A protein surface that mixes greasy side chains with polar groups sets a binder two tasks: to cover the hydrocarbon closely, and to offer partners to any polar atoms it takes away from water. The site considered here, on a bacterial O-acetyl-ADP-ribose deacetylase, poses both. It spans a strand near the amino terminus, a helix near the carboxyl terminus and their neighbouring loops.

Target sequence: MSTPLLTVEAGGAHIDLLIGDITTLDVDAIVNAANRTLLGGGGVDGAIHRAAGPELKMECETLGGCEPGDAKITSGYRLKAGHVIHAVGPIWRGARVDDTERPKEELLLASCYRVSLMLAAQNGLTSIAFPAISTGAYAFPPQRAARIACGTVVSELSAKPLGLTRVVLCCFTAQSAQCHVEALAEMGLA

Starting nanobody: QLQLVESGGGLVQAGGSMRLSCAASGSISNDVMGWHRQAPGKQRELVAAIIGRVTNYDDSVKGRFTISRDNTKNTVYLQMNSLKVEDTAVYYCARILAEVPGDWNYWGQGTQVTVSS

A model of the two together, with the target as the first chain:
Amino acid sequence: MSTPLLTVEAGGAHIDLLIGDITTLDVDAIVNAANRTLLGGGGVDGAIHRAAGPELKMECETLGGCEPGDAKITSGYRLKAGHVIHAVGPIWRGARVDDTERPKEELLLASCYRVSLMLAAQNGLTSIAFPAISTGAYAFPPQRAARIACGTVVSELSAKPLGLTRVVLCCFTAQSAQCHVEALAEMGLA
Amino acid sequence: QLQLVESGGGLVQAGGSMRLSCAASGSISNDVMGWHRQAPGKQRELVAAIIGRVTNYDDSVKGRFTISRDNTKNTVYLQMNSLKVEDTAVYYCARILAEVPGDWNYWGQGTQVTVSS
């Protein structure tokens, strides 16, 4: 079990940054970087399904998929975590320069974090772990994604009590961890 | 081959200071670097880590130990001040490569630090 590289505080909760295998974490829920089918894939999605066992896919088959920016919760089965929150991140297609609003992909990615936190709170969970959503095959630029992840988590925890005492940002590589550390530092938290 | 070589350990009186160095055989600029220690009969524990410009420390050493790095020399340092007998341990330099999945993957052979009362 990895020791956190950094711990910061927001809204009465601890945010732990670590490098490790999210499937091994002892938290109430882990977030899966899922695709729209919810039926598995590569990367962290494949690792979660393999570690949870086949019952996870069977439950996911009953859910009818999930749109980008949204998430659905399942049991964790063979995982240490009691639940999996399957969040579907956007595929990065680039920023639109002449739009006064944030790119659609950034809004959808923020929604993944927000909805996942809401689902954890609605289910009475006190701890949740996130992978780096959309930064693999979906090509979201890692620095931008880390800013959105850290910004959304801190904002949601600070805005109202959610019952969460621990949020883990679980990075697969040191490069991803560096992006998250820099994002927290830009916010004055690291 | 990726190598980490520690130096600077030895015997020091309680209250004293010591600086450990860790020379890496390749660029460390994008890696997480850290110092761990293992006291006799204890598990190895993270003492300090540096990632980008941010440092983190175990509570038992905060204010006394400082991790730093020189990316042009591919070297990581641990400055240890106000040393206590309980700081006696083998100190290991470790790294997590930027683009390789997983936790602490590369370790030095360790350097002994002994703090006498």

Residues are numbered sequentially along each chain, not by an antibody scheme, and the binder's recognition loops are called CDR1, CDR2 and CDR3. All structures, and the effect of every edit, are computed predictions rather than measurements. Each candidate is made from the current lead, the best design so far, and compared with it.

## Candidate 1: A49V, G52I and D103T

In the binder's CDR2, Ala49 grazes target Leu5 and Gly52 grazes target Gln178. In CDR3, Asp103 hydrogen-bonds to target Ser2. For predicted binding, the combination of A49V, G52I and D103T is beneficial, and it becomes the current lead.

Val49 now rests against target Leu5, Ile52 lies on target Gln178 and Glu182, and Thr103 trades the hydrogen bond for a light touch on target Ile19. Binder Asn30 gains a backbone hydrogen bond with target Gln178, while binder Val32 loses its packing and binder Ala98 its bond to target Ala174. The added hydrocarbon plausibly fills spare room, though no single edit can take the credit.

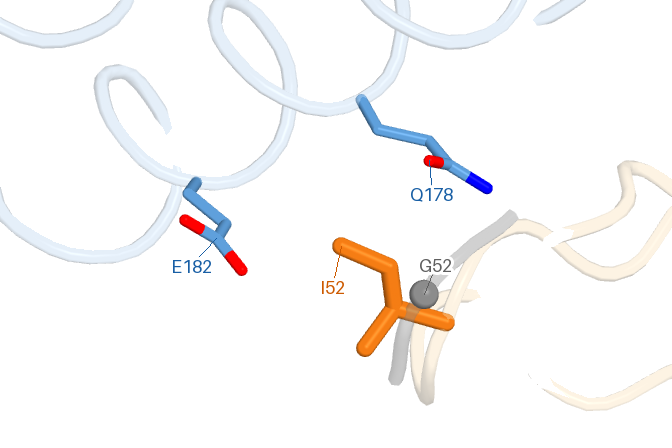
G52I beside target Gln178 and Glu182, with the old side chain gray, the new one orange and target residues blue. Throughout, dashed lines are the polar contacts of just the one model drawn; the text goes by what most predictions agree on, which may be fewer bonds.

## Candidate 2: P101Y

Pro101, in the binder's CDR3, sits against target Phe172. The P101Y variant is predicted to bind the target far worse, and is set aside. No reliable pose emerges, so the reason must be inferred: tyrosine may be too large, or may disturb a turn that proline's ring supports.

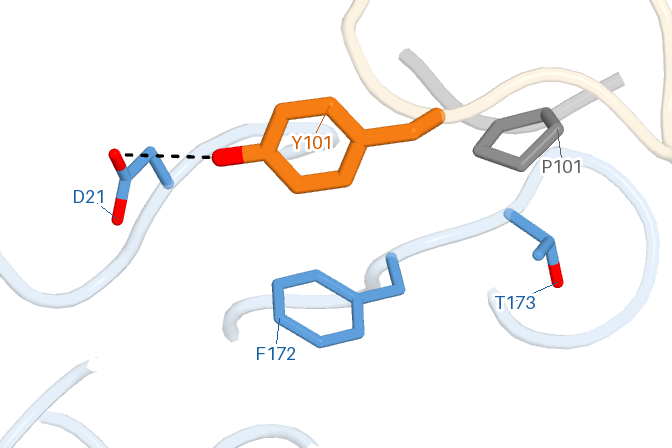
P101Y with target Asp21, Phe172 and Thr173.

## Candidate 3: P101T

P101T puts a small, polar side chain in place of the same proline on target Phe172. The variant is expected to engage the target far less strongly than the current lead does. Its placement is also uncertain. Size alone cannot explain both results, and threonine's branching next to the backbone may suit this turn poorly.

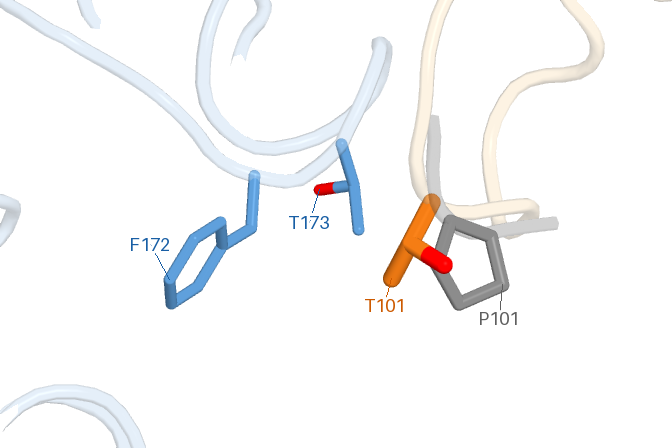
P101T with target Phe172 and Thr173.

## Candidate 4: V54N and P101E

Binder Val54, in CDR2, contacts target Leu6, Val181 and Ala190, while binder Pro101 meets target Phe172. As modelled, V54N with P101E is a non-event for binding, and the current lead stays.

Asn54 keeps only target Leu6, and Glu101 lies against target Thr173. Binder Asn56 lets go of target Leu5, but new contacts appear, including a backbone hydrogen bond between binder Leu46 and target Thr3. Gains may offset losses. Proline is evidently replaceable at 101, at least in this pairing.

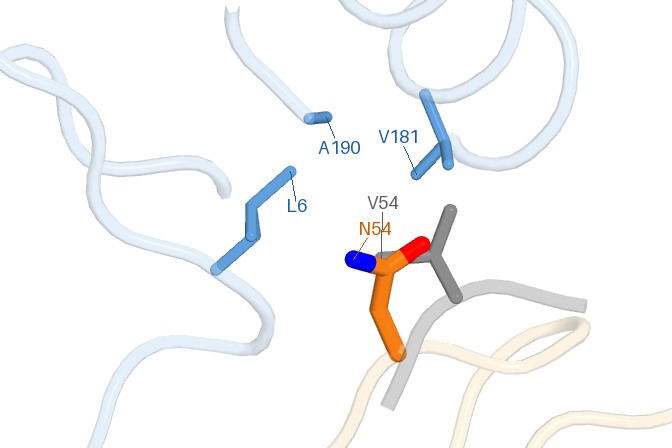
V54N with target Leu6, Val181 and Ala190.

## Candidate 5: V49A and V54G

Binder Val49 covers target Leu5, and binder Val54 covers target Leu6, Val181 and Ala190. Together, V49A and V54G make predicted binding much weaker. The complex cannot be modelled with confidence. Trimming both valines probably leaves the hydrophobic patch poorly covered, and glycine may also loosen CDR2.

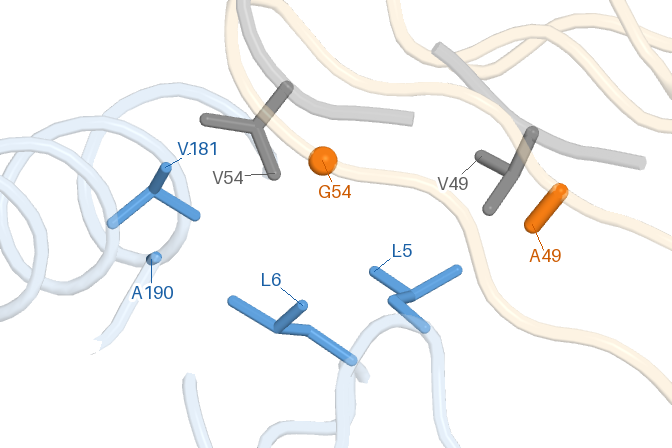
V54G and V49A with target Leu5, Leu6, Val181 and Ala190.

## Candidate 6: I51M and P101A

Ile51, in the binder's CDR2, bridges Leu5 on the target's strand and Gln178 and Val181 on its helix. Binder Pro101 rests on target Phe172. For computed binding, I51M with P101A is harmful.

Both replacements keep those partners, and Met51 adds target Ala177. However, binder Asn30, Ile52 and Val54 lose contacts with target Gln178, Glu182 and Ala190, respectively. More flexible residues may hold the loops less precisely, but the two effects cannot be separated.

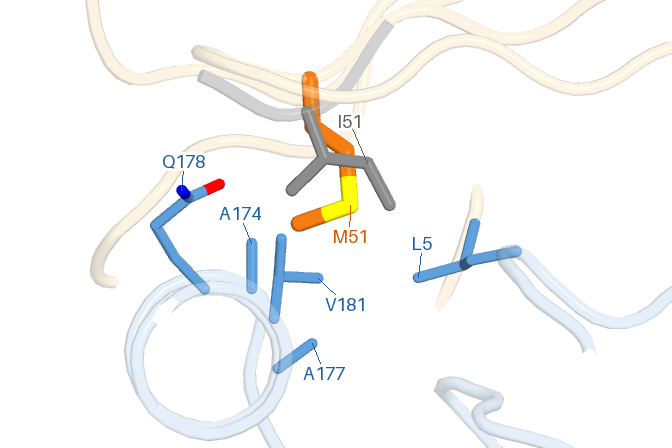
I51M with target Leu5, Ala174, Ala177, Gln178 and Val181.

## Candidate 7: I51Y and N56F

Binder Ile51 sits among target Leu5, Gln178 and Val181. Its CDR2 neighbour Asn56 hydrogen-bonds to the backbone of target Leu5 and leans on target Leu5 and Leu6. The variant with I51Y and N56F is predicted to bind far worse. It yields no trustworthy pose. The rings may crowd the interface, and phenylalanine's side chain cannot replace the hydrogen bond.

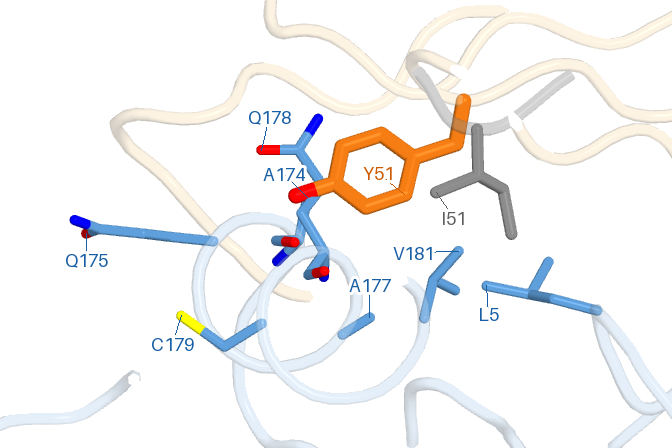
I51Y, with the variant laid onto the earlier design's pose, beside target Leu5, Ala174, Gln175, Ala177, Gln178, Cys179 and Val181.

## Candidate 8: V49A, V54G and T103Y

The binder's Val49 and Val54 cover target Leu5, Leu6, Val181 and Ala190, and its Thr103 brushes target Ile19. With V49A, V54G and T103Y, the binder is expected to engage the target far less strongly than the current lead does. No dependable arrangement is found. The valine edits already fare badly without T103Y, so this shows only that tyrosine does not rescue them.

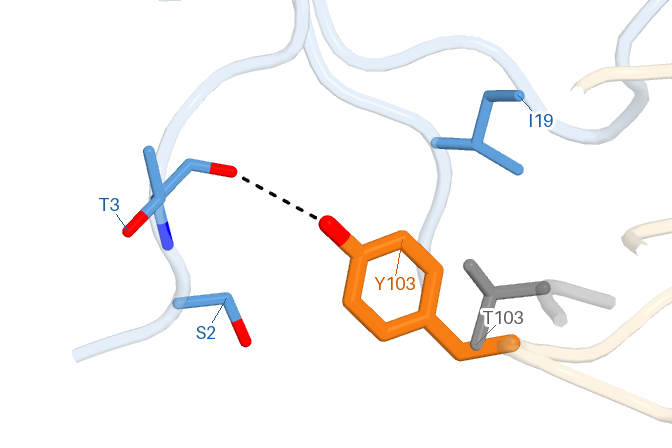
T103Y with target Ser2, Thr3 and Ile19.

## Candidate 9: L97W

Leu97, in the binder's CDR3, makes only glancing contact with target Ala174. As modelled, L97W is a large loss for binding. The pose is unresolved, and so slight an original contact does not explain the result. Tryptophan's bulk may distort the loop itself.

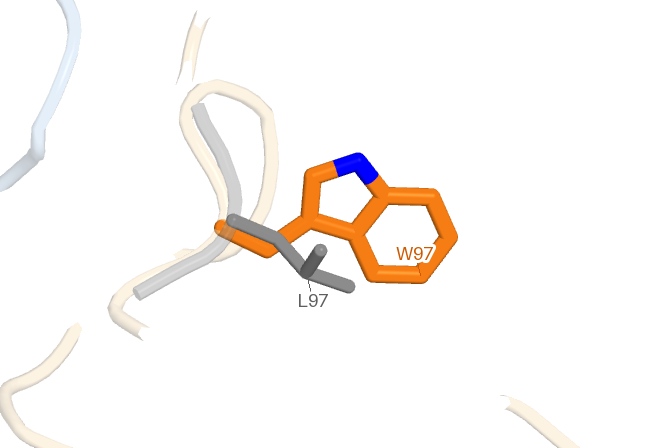
L97W, with no target residue close enough to be drawn.

## Candidate 10: N30S

Asn30, in the binder's CDR1, makes a backbone hydrogen bond with target Gln178. N30S makes predicted binding weaker.

Ser30 keeps that bond. Farther away, binder Ile96 loses contact with target Ala174, and binder Asn56 moves its hydrogen bond from the backbone of target Leu5 to that of target Pro4. The cost may therefore be indirect, through the seating of the loops.

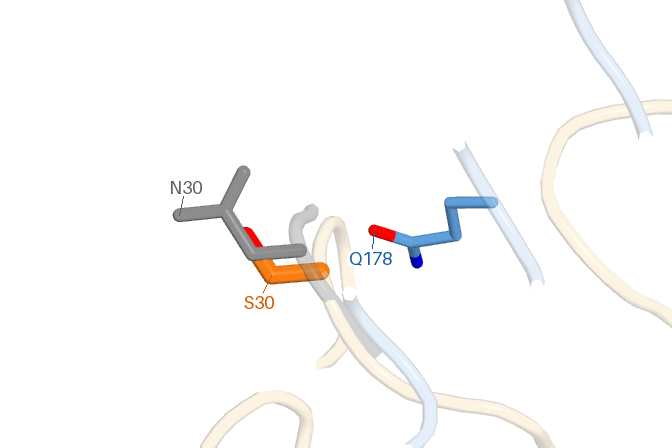
N30S with target Gln178.

## Candidate 11: V54A, N56I and A98L

Binder Val54 meets target Leu6, Val181 and Ala190, and binder Asn56 holds the target strand at Leu5 and Leu6. Binder Ala98 skims target Thr173, Ala174 and Gln175. For predicted binding, the combination of V54A, N56I and A98L is inconsequential, and it is not kept.

The binder shifts. Ala54 touches target Val181 and makes a backbone hydrogen bond with target Gln178, Ile56 covers target Leu5, Leu6 and Val181, and Leu98 reaches target Ile19. Isoleucine may supply the hydrophobic cover given up at position 54.

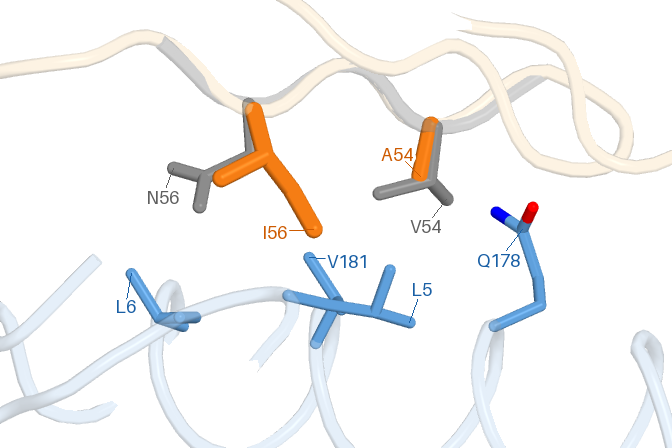
N56I and V54A, with the old binder laid onto the new pose, beside target Leu5, Leu6, Gln178 and Val181.

## Candidate 12: N105H

Asn105, in the binder's CDR3, has no persistent contact with the target. The N105H variant is predicted to bind better, and becomes the current lead.

Histidine makes no lasting contact either. Yet binder Ile51 gains target Ala177, binder Ile52 gains target Val181, and binder Ala98 regains its main-chain hydrogen bond with target Ala174. The edit may help by shaping the binder, though the contacts do not show how.

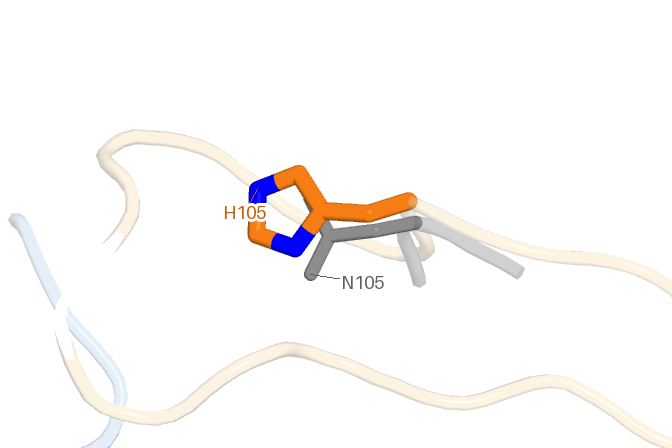
N105H, with no target residue close enough to be drawn.

## Candidate 13: A98G

The backbone of binder Ala98 now hydrogen-bonds to that of target Ala174 and Gln175. The A98G variant is expected to engage the target about as strongly as the current lead does, and is not kept.

Gly98 retains only the bond to target Gln175, and the packing just gained by binder Ile51 and Ile52 disappears. The methyl group seems dispensable, and those contacts are unlikely to be the whole explanation for N105H.

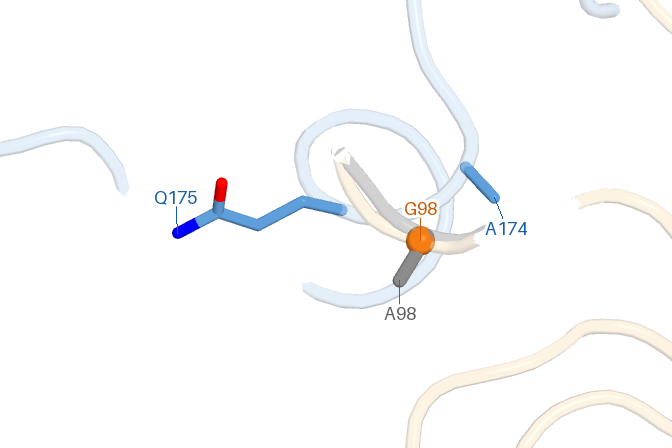
A98G with target Ala174 and Gln175.

## Candidate 14: I52L and E99T

Binder Ile52 lies on target Gln178, Val181 and Glu182, while Glu99 in CDR3 just reaches target Thr173 and Gln175. As modelled, I52L with E99T is a gain for binding, and both edits join the current lead.

The partners are unchanged, so they do not explain the gain. Leucine may fit the helix more comfortably, or removing a negative charge at the rim may lower the cost of shedding water.

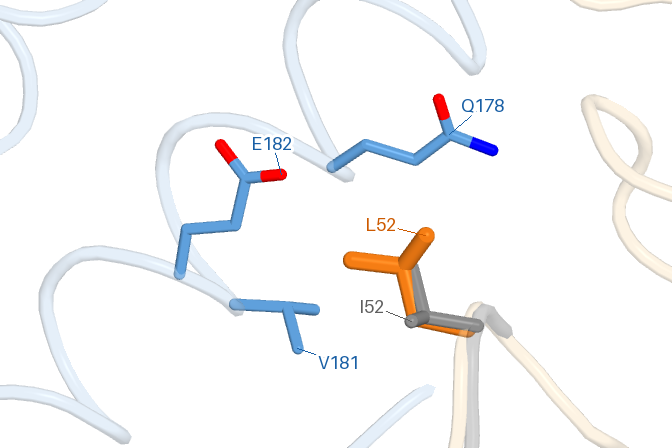
I52L with target Gln178, Val181 and Glu182.

## Candidate 15: N56M and D58H

In the current lead's CDR2, Asn56 hydrogen-bonds to the backbone of target Pro4, and Asp58 grazes target Thr3. N56M with D58H makes computed binding much weaker.

The pose shifts, with Met56 on target Leu6 and Val181 and His58 finding no stable partner. Binder Asn30 loses its bond with target Gln178, and binder Leu46 moves from target Thr3 to target Leu5, which binder Ile51 leaves. Losing a polar anchor may contribute, but isoleucine is tolerated at 56 in candidate 11, and D58H may share the blame.

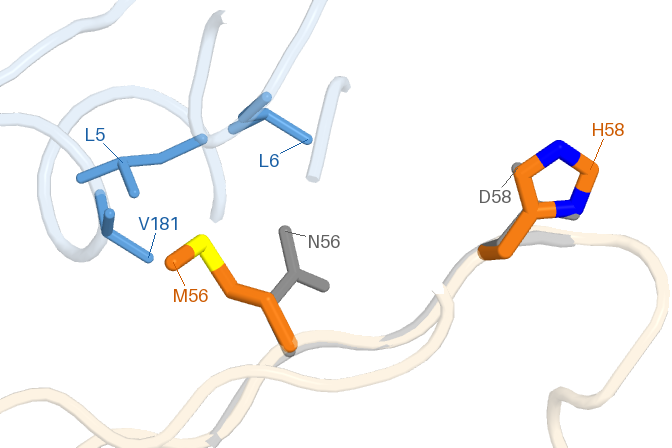
N56M and D58H, with the old binder laid onto the new pose, beside target Leu5, Leu6 and Val181.

## Candidate 16: L52Y, V54L and N56W

Binder Leu52 lies along the target helix, binder Val54 meets target Leu6, Val181 and Ala190, and binder Asn56 bonds to target Pro4. For predicted binding, the combination of L52Y, V54L and N56W is very harmful. No convincing complex results. Enlarging three nearby side chains at once probably overfills the space between CDR2 and the target.

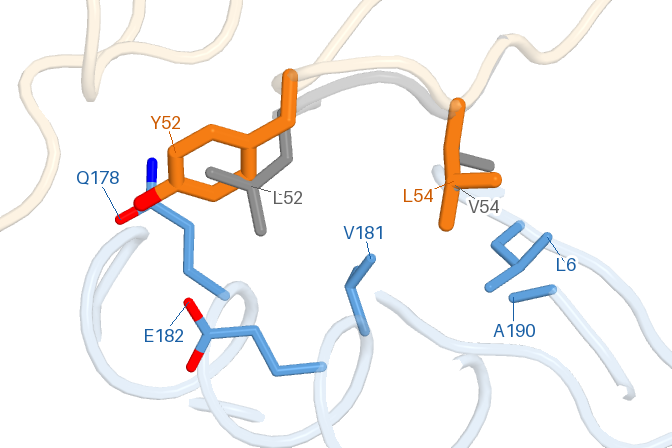
V54L and L52Y, with the variant laid onto the earlier design's pose, beside target Leu6, Gln178, Val181, Glu182 and Ala190.

## Candidate 17: D31Y

Asp31, in the binder's CDR1, lightly touches target Gln178. The D31Y variant is predicted to bind far worse. Its position on the target is uncertain, and the contacts offer no clear cause. Either the lost charge or the added ring could unsettle CDR1.

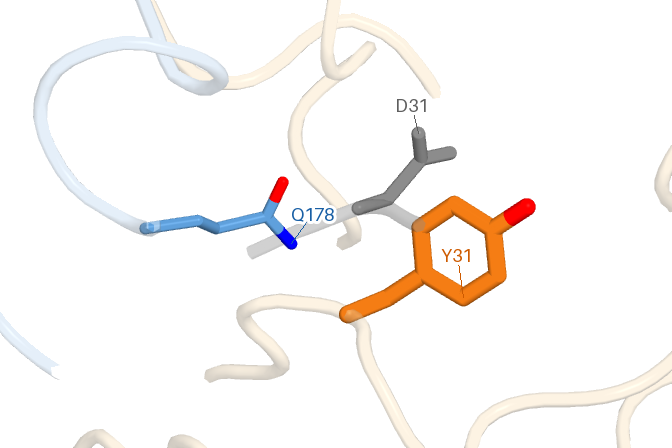
D31Y with target Gln178.

## The resulting design

The best design is candidate 14, which differs from the start by A49V, G52L, E99T, D103T and N105H. It is predicted to bind far better than the starting nanobody, and its interface is modelled with confidence.

Final sequence: QLQLVESGGGLVQAGGSMRLSCAASGSISNDVMGWHRQAPGKQRELVAVIILRVTNYDDSVKGRFTISRDNTKNTVYLQMNSLKVEDTAVYYCARILATVPGTWHYWGQGTQVTVSS

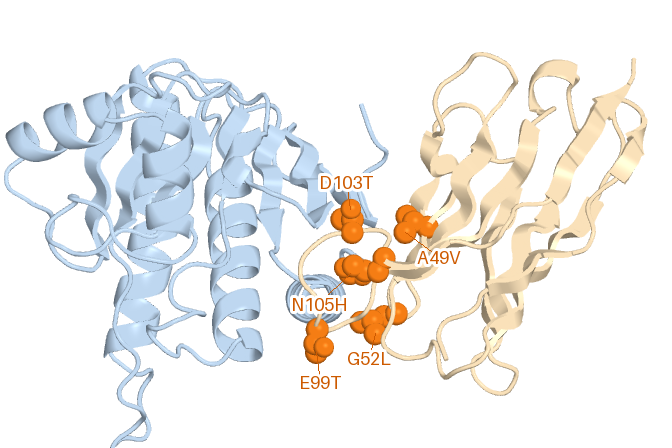
The whole final complex, with the target pale blue, the binder pale orange and side chains that differ from the start as orange spheres.

The predictions favor medium-sized aliphatic side chains across CDR2. Binder Val49, Ile51, Leu52 and Val54 together cover target Leu5, Leu6 and Ala190 and the target helix at Ala177, Gln178, Val181 and Glu182. Around this core, binder Ile96 and Thr103 meet target Ile19, binder Leu46 meets target Thr3, and binder Pro101 rests on target Phe172.

The favored polar contacts involve backbone atoms: binder Asn56 with target Pro4, binder Asn30 with target Gln178, and binder Ala98 with target Ala174 and Gln175. In the binder, asparagine is preferred to serine at 30, glycine serves about as well as alanine at 98, and histidine is preferred to asparagine at 105 despite making no steady contact.

The predictions argue against trimming binder positions 49 and 54 together, and against tyrosine or threonine at 101. Above all, they discourage added aromatic bulk: every candidate that introduces phenylalanine, tyrosine or tryptophan, alone or with other edits, is computed to bind far worse, even where the old residue hardly reaches the target.